Fitting an antibody Fv to a charged face of an ArsR family regulator

The chemical problem at this site is mixed charge. The target, an ArsR family transcriptional regulator from Actinomycetes, presents helices and strands where glutamates and aspartates lie among arginines. A binder has to cover these groups without stranding their charges away from water, and a side chain that suits one may repel its neighbour.

Target sequence: MREISHPAVGDLRIVNVFHALSDPARLGIVARLLTEGEIACADFDLPFAKATRAHHFRVLRESGLIRVRWEGKHQYAAVREPDLEARFPGLADVIRQHQAEQT

Starting Fv: VH: EVQLVESGGGLVQPGGSLRLSCAASGFTSLEDPTHWVRQAPGKGLEWVGLIILIRGRAIYDPKFQDRATISADNSKNTAYLQMNSLRAEDTAVYYCARQHYHSLEYWGQGTLVTVSS VL: DIQMTQSPSSLSASVGDRVTITCRASRDIYGYLNWYQQKPGKAPKVLIYYANKLQEGVPSRFSGSGSGTDYTLTISSLQPEDFATYYCLQRSINPHTFGQGTKVEIK

Co-folded model of the target and the binder:
Amino acid sequence: MREISHPAVGDLRIVNVFHALSDPARLGIVARLLTEGEIACADFDLPFAKATRAHHFRVLRESGLIRVRWEGKHQYAAVREPDLEARFPGLADVIRQHQAEQT
Amino acid sequence: EVQLVESGGGLVQPGGSLRLSCAASGFTSLEDPTHWVRQAPGKGLEWVGLIILIRGRAIYDPKFQDRATISADNSKNTAYLQMNSLRAEDTAVYYCARQHYHSLEYWGQGTLVTVSS
Amino acid sequence: DIQMTQSPSSLSASVGDRVTITCRASRDIYGYLNWYQQKPGKAPKVLIYYANKLQEGVPSRFSGSGSGTDYTLTISSLQPEDFATYYCLQRSINPHTFGQGTKVEIK
């Protein structure tokens, strides 16, 4: 079973979070996860090559915005909402408020 | 003033269908998910599913997915729950609830569905 | 599905008592736990979100704690209006799942 590394809550940095969110694809991934909850990574209909998709999920995970876990053969992603609220109060709410602008 | 009002409950025979409505007023965002939660008499709460009204995307508890459809009419700020092939164990009060950020903050009064021959 | 097991299923306490209700998840839910209060004939009311954050307007005698699979709701000094059934809800993994409930009765 492959183990997936995630930064500790105390190691989250706002600069890394903003960097991760500065890409429309990554912002869209986070916004969808906030409204739908946990989703299989394969269920994102992203117009990218496999390596580029993996890069986006890795940037999100390394920033601390998302958690990824294995379930059988599939990876599932979720926003680390409680951790983000502890370190950056209100951040997830701002993302939620601007979801309509993505459509 | 924020309100959620369920309707469409009543007596239904086994094998029948129901269509419940959840009409919302006073909400400023259509991005917040609307959830369906039911409670059988004397029992606990059971999550059925949710929909994001503006996007039309629904998510279900798998145990209902084959016979439940959650849909929306955004012009009426209304969500719907259609359930088919009803059984006695589907007898419950059905609530709709609007999620506000992190919790189910707004709830309707509930509508009773009784499945009995 | 994540199973949520509440303990105890019911309890009786006196006004002023400290009451503790626990909720155990069948796997890690990463703090995605809400607590709801439901009085007879009424819709549920949220008390706590993100395991330990107090919802606006909820009295400070209510508090939440826990992480991983084990979570606790505490009422520091039980009041007569706290007679109700309490539910935990996890929303970490779809489908969202409620605990079976804990009925709190005033002696």
């Amino acid at each position: 079973m492959r183990e997936i590394s995630h930064p500790a809550v105390g190691d989250l940095r706002i600069v890394n979070v903003f960097h991760a969110l500065s890409d429309p694809a990554r912002l869209g991934i986070v916004a969808r996860l906030l409204t739908e909850g946990e989703i299989a990574c394969a269920d994102f209909d992203l117009p990218f090559a496999k390596a580029t998709r993996a890069h986006h999920f890795r940037v999100l995970r390394e920033s601390g915005l998302i958690r990824v876990r294995w379930e059988g053969k599939h990876q599932y992603a979720a926003v680390r909402e409680p951790d983000l609220e502890a370190r950056f109060p209100g951040l997830a709410d701002v993302i939620r408020q601007h979801q309509a602008e993505q459509t | 003033e924020v309100q959620l009002v369920e309707s469409g409950g009543g007596l239904v025979q086994p094998g029948g269908s129901l269509r419940l409505s959840c009409a919302a007023s006073g909400f400023t965002s259509l991005e917040d998910p609307t959830h369906w939660v039911r409670q059988a008499p004397g029992k606990g709460l059971e999550w059925v599913g949710l929909i994001i009204l503006i996007r039309g995307r629904a998510i279900y508890d798998p145990k209902f997915q084959d016979r439940a459809t959650i849909s929306a009419d955004n012009s009426k700020n209304t969500a719907y729950l259609q359930m088919n092939s009803l059984r006695a164990e589907d007898t419950a009060v059905y609530y709709c609830a609007r999620q506000h950020y992190h919790s189910l903050e707004y709830w309707g009064q509930g509508t009773l569905v009784t499945v009995s021959s | 599905d994540i199973q949520m097991t509440q303990s105890p299923s019911s309890l009786s306490a006196s006004v002023g008592d400290r009451v503790t209700i626990t909720c155990r998840a069948s796997r890690d839910i990463y703090g995605y736990l809400n607590w709801y209060q439901q009085k007879p004939g009424k819709a549920p009311k949220v008390l706590i979100y993100y395991a330990n954050k107090l919802q606006e307007g909820v009295p400070s005698r209510f508090s939440g704690s826990g992480s991983g699979t084990d979570y606790t709701l505490t009422i520091s000094s039980l009041q007569p209006e706290d007679f109700a059934t309490y539910y935990c809800l996890q929303r970490s993994i779809n489908p969202h799942t409620f605990g079976q409930g804990t009925k709190v009765e005033i002696k």

Every structure and outcome here comes from computational prediction, and none has been confirmed by experiment. Binder residues are marked heavy or light and numbered sequentially along each chain, and all other residues belong to the target. Each candidate is built from, and compared with, the working design, meaning the best one so far.

The first candidate introduces heavy Y101D and light G31P, and what you get is a large decline in predicted binding. Heavy Y101, in CDR-H3, lies against target D93 and R96 and hydrogen bonds to Q97, while light G31 only grazes P82. The variant has no reliable pose. Aspartate might repel D93 and proline might distort CDR-L1, but the two effects can't be separated.

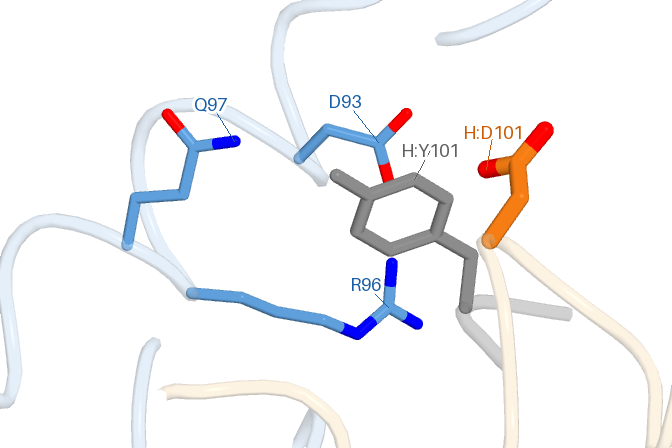
Heavy Y101D beside target D93, R96 and Q97, with the old side chain gray, the new one orange and target residues blue. Here and below, any dashes link polar atoms that lie close in one sampled model; the description keeps to bonds found in a majority of the models.

The heavy E31Q variant is predicted to be better able to bind the target. The CDR-H1 glutamate rests on target A100, whereas glutamine contacts Q99 and T103 and hydrogen bonds to the Q99 backbone. An amide can donate a hydrogen bond where a carboxylate can't, which may explain the gain. Heavy R55 also picks up a salt bridge to target E36, although heavy I52 and R57 give up some packing. This becomes the working design.

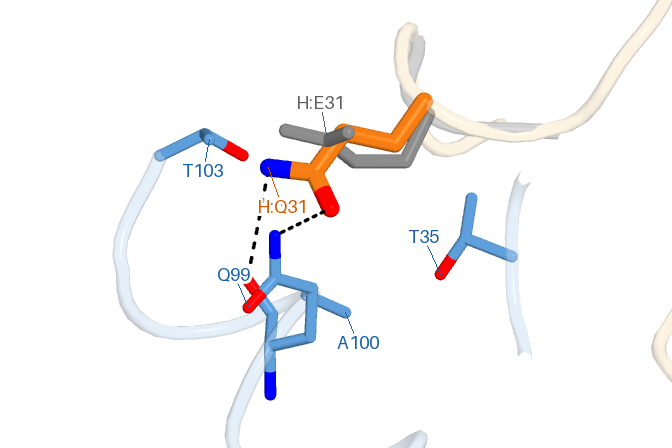
Heavy E31Q near target Q99, A100 and T103, with the old binder laid onto the new pose.

With heavy D32E and light Y50N, affinity is estimated to be far lower than the working design's. Heavy D32 only brushes target T35. Light Y50, in CDR-L2, does much more, covering E81, P82 and E85 and hydrogen bonding to E81 and R96. No dependable pose remains, and the tyrosine is the likelier loss, though this pair can't prove it.

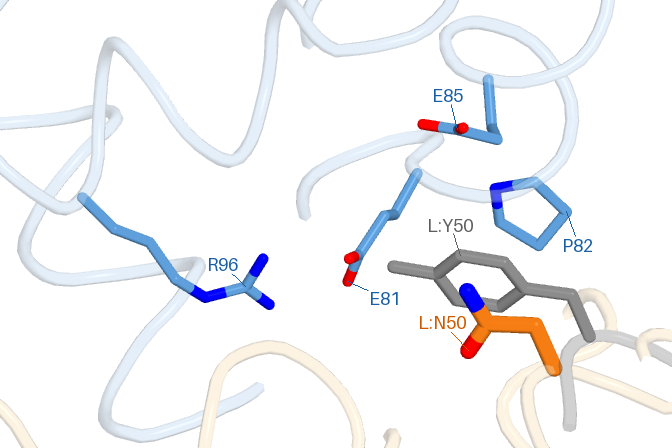
Light Y50N with target E81, P82, E85 and R96.

Light Y30D with light I93G makes predicted binding much weaker. The original side chains lean on two strand arginines, light Y30 on target R67 and light I93 on R69. Aspartate near arginine sounds attractive, but the variant finds no convincing placement. Together the edits presumably strip away too much contact surface.

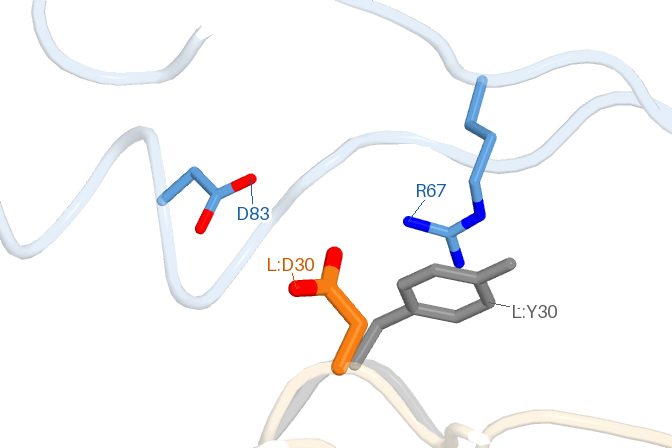
Light Y30D near target R67 and D83, with the variant laid onto the earlier design's pose.

Swap in light Y50I and the Fv ends up a weaker binder in the model. Isoleucine keeps contact with target P82 and E85 but loses the packing against E81 and both hydrogen bonds. Heavy H102 gains a bond to E81, apparently not enough to compensate. Hydrophobic bulk seems to do only part of the tyrosine's job.

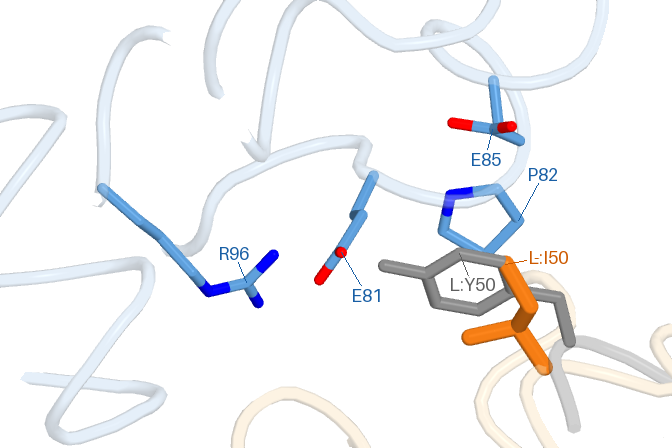
Light Y50I with target E81, P82, E85 and R96.

Introduce light Y32D and light Y50W, and predicted binding falls sharply. Light Y32 sits against target E81 and P82 and hydrogen bonds to the backbone of V79 and E81, but aspartate hardly reaches P82 and brings negative charge to an acidic patch. Tryptophan preserves the packing of light Y50 without its hydrogen bonds. Either edit could be responsible, and new bonds from light S92 to target R67 don't rescue the candidate.

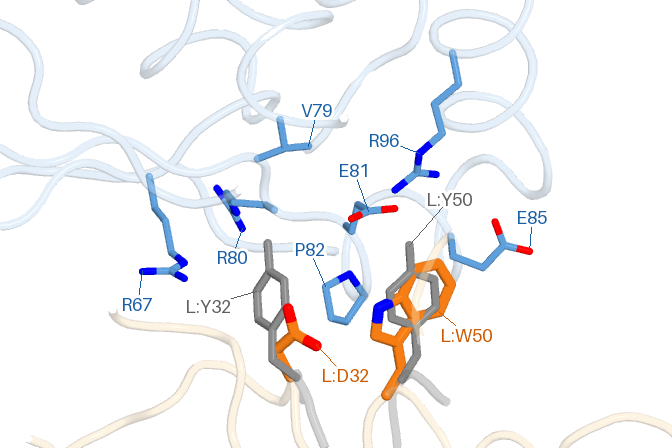
Light Y50W and light Y32D with target V79, E81, P82, E85 and R96.

Light Y32F with light H96W is expected to leave the Fv better able to bind. Phenylalanine keeps the ring against target E81 and P82 while giving up the backbone hydrogen bonds, so those bonds look dispensable. Light position 96, in CDR-L3, makes no lasting target contact as either residue. The contacts don't explain the gain, and neither edit can take sole credit. Both join heavy E31Q in the working design.

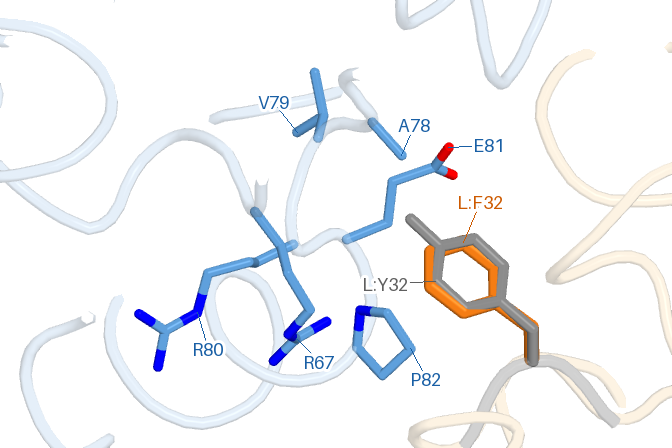
Light Y32F with target V79, E81 and P82.

The heavy R57S candidate's affinity is estimated to be close to that of the working design. This CDR-H2 arginine sits near the like-charged target R32, and serine makes no persistent contact. Removing a possible repulsion brings no evident benefit, so the arginine stays.

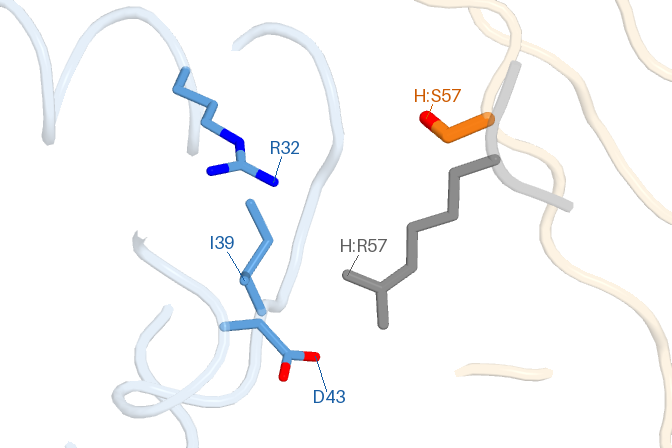
Heavy R57S near target R32, I39 and D43.

Light Y50N on its own makes modelled binding much weaker. No trustworthy pose emerges, probably because asparagine is too short to cover target P82 and reach both E81 and R96. This edit could therefore have been enough to sink its earlier pairing with heavy D32E.

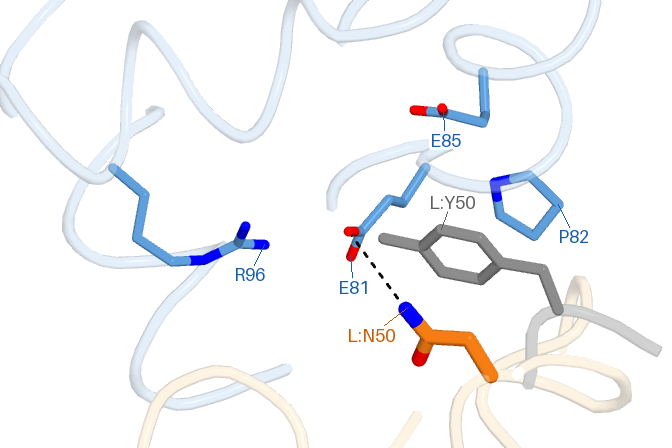
Light Y50N alone, with target E81, P82, E85 and R96.

Swap in light Y50K and light R91Y, and the result is a far weaker predicted binder. Light R91 forms a salt bridge with target E81, despite lying near R96. The pair removes that bridge along with the ring and hydroxyl of light Y50, and the Fv no longer settles into a credible pose. The cost of each edit is unresolved.

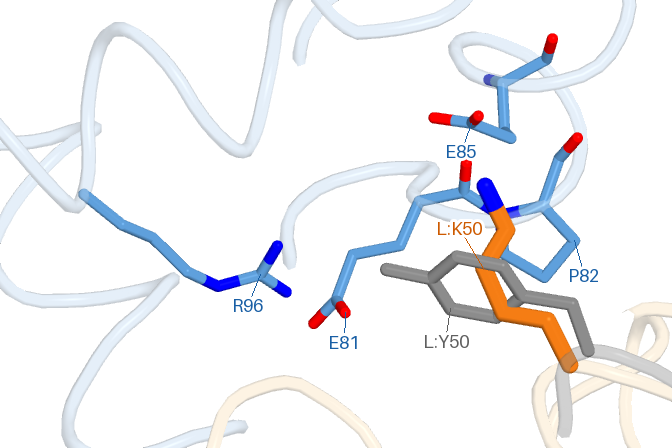
Light Y50K near target E81, P82, E85 and R96, with the variant laid onto the earlier design's pose.

Introduce heavy R55P and light Y30W, and you get essentially no shift in computed binding. Proline loses the salt bridge to target E36 and the packing on R32, but also escapes that arginine's like charge. Tryptophan keeps the contact with R67 and extends to target H6 and R80. A loss and a gain may cancel, or both may be minor. Neither edit is kept.

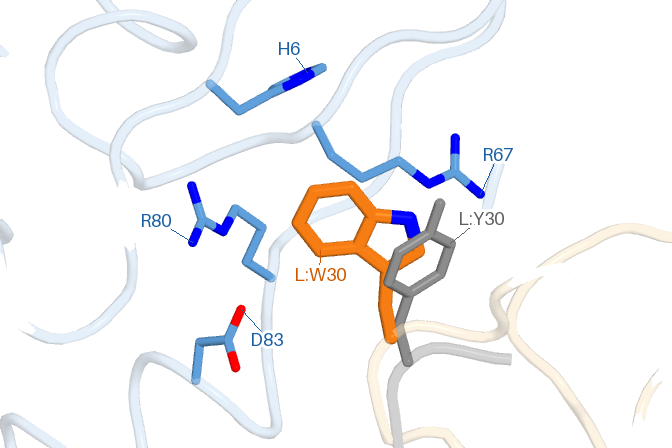
Light Y30W with target H6, R67 and R80.

The heavy Y101Q variant is predicted to be less able to bind. Glutamine still meets target D93 but no longer R96, and the hydrogen bond from light Y50 to R96 disappears too, as does the contact of light I93 with R69. The broad ring may help hold R96 where the light chain can reach it.

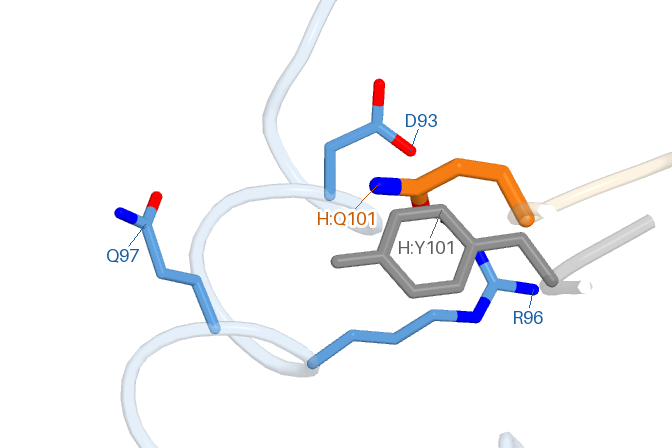
Heavy Y101Q with target D93, R96 and Q97.

For light Y50R, estimated affinity is far below the working design's. Target E81 and E85 might seem to invite a cation, but R96 borders the same spot. With no reliable pose to inspect, repulsion from R96 and loss of the aromatic ring are only plausible explanations.

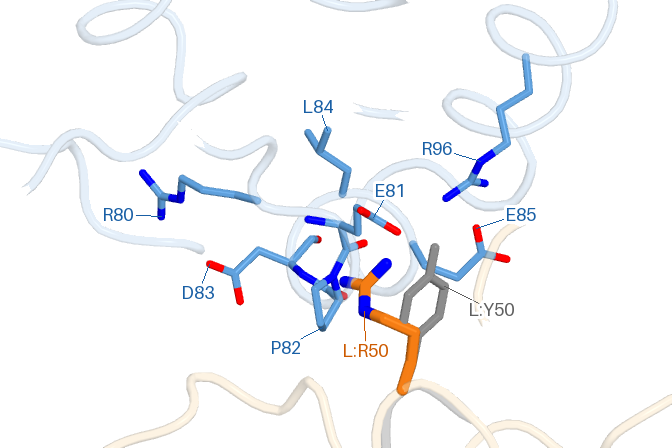
Light Y50R near target E81, P82, E85 and R96, with the variant laid onto the earlier design's pose.

Heavy Y101V makes predicted binding weaker. Valine scarcely reaches target D93 and R96, and light Y50 again loses its bond to R96. Since a polar and a nonpolar replacement both fall short, the tyrosine's size and flat shape probably matter here.

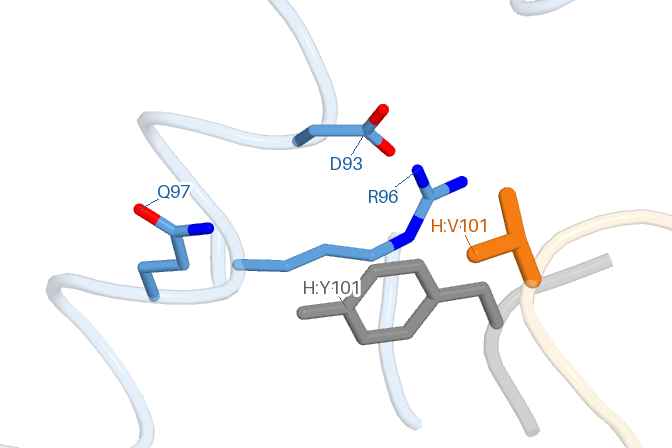
Heavy Y101V with target D93, R96 and Q97.

Swap in heavy Q31E and light Y50F, and the Fv ends up a much weaker binder by prediction. Restoring glutamate shifts the contact from target T103 back to A100, and heavy R55 loses its bridge to E36. Phenylalanine still covers E81, P82 and E85 but has no hydroxyl for E81 and R96. Because this also undoes a favorable edit, the hydroxyl's share of the loss is uncertain.

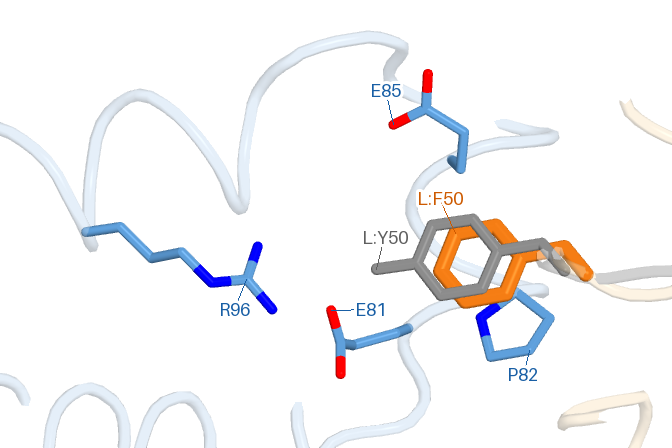
Light Y50F with target E81, P82, E85 and R96.

Introduce heavy I52Y and heavy R55Y, and modelled binding declines steeply. Heavy Y52 hydrogen bonds to target E36, where isoleucine only packed, and touches T35. Heavy Y55 gives up the E36 salt bridge and just skims Q99, A100 and E101. The pose shifts, taking light F32 off E81 and P82 and breaking the bond from light Y50 to E81. Added bulk in CDR-H2 seems to buy local contacts at the light chain's expense.

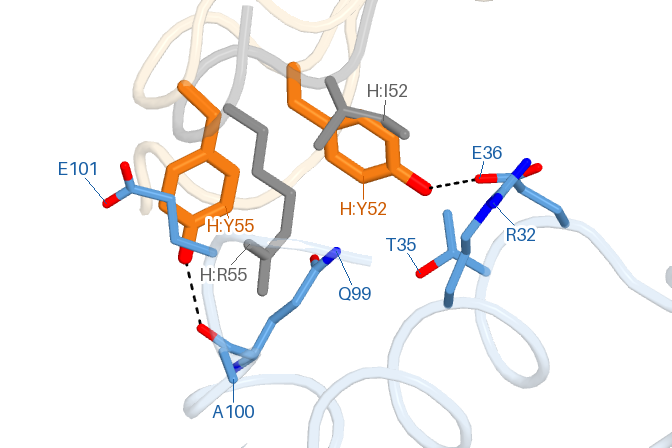
Heavy I52Y and heavy R55Y with target R32, T35, E36, Q99, A100 and E101, the old binder laid onto the new pose.

The best design overall carries heavy E31Q, light Y32F and light H96W. It is predicted to bind far better than the starting Fv, with a confidently modelled interface.

Final Fv: VH: EVQLVESGGGLVQPGGSLRLSCAASGFTSLQDPTHWVRQAPGKGLEWVGLIILIRGRAIYDPKFQDRATISADNSKNTAYLQMNSLRAEDTAVYYCARQHYHSLEYWGQGTLVTVSS VL: DIQMTQSPSSLSASVGDRVTITCRASRDIYGFLNWYQQKPGKAPKVLIYYANKLQEGVPSRFSGSGSGTDYTLTISSLQPEDFATYYCLQRSINPWTFGQGTKVEIK

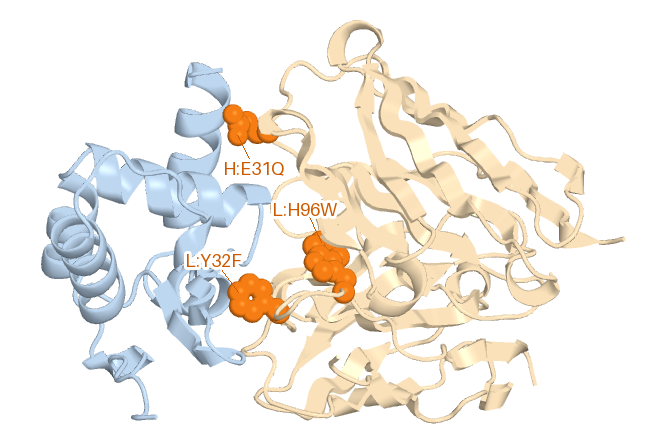
The final complex, with the target pale blue, the binder pale orange and side chains that differ from the start as orange spheres.

What the predictions favor against this target is aromatic cover for the patch formed by E81, P82, E85, D93 and R96. Light 50 wants tyrosine, which supplies both a ring and hydrogen bonds, and every candidate replacing it falls behind. Heavy 101 prefers tyrosine to smaller residues, while phenylalanine serves at light 32, tested together with tryptophan at light 96. Heavy 31 favors a neutral amide over an acid near the target's C-terminus.

On less direct evidence, keep light R91 paired with target E81, an aromatic at light 30 against R67, and light I93 against R69. Heavy 57 accepts serine, and the heavy R55 salt bridge can go when light Y30W is present. The predictions argue against replacing interface rings with short or charged side chains, even near an opposite charge, and against putting tyrosines at both heavy 52 and 55.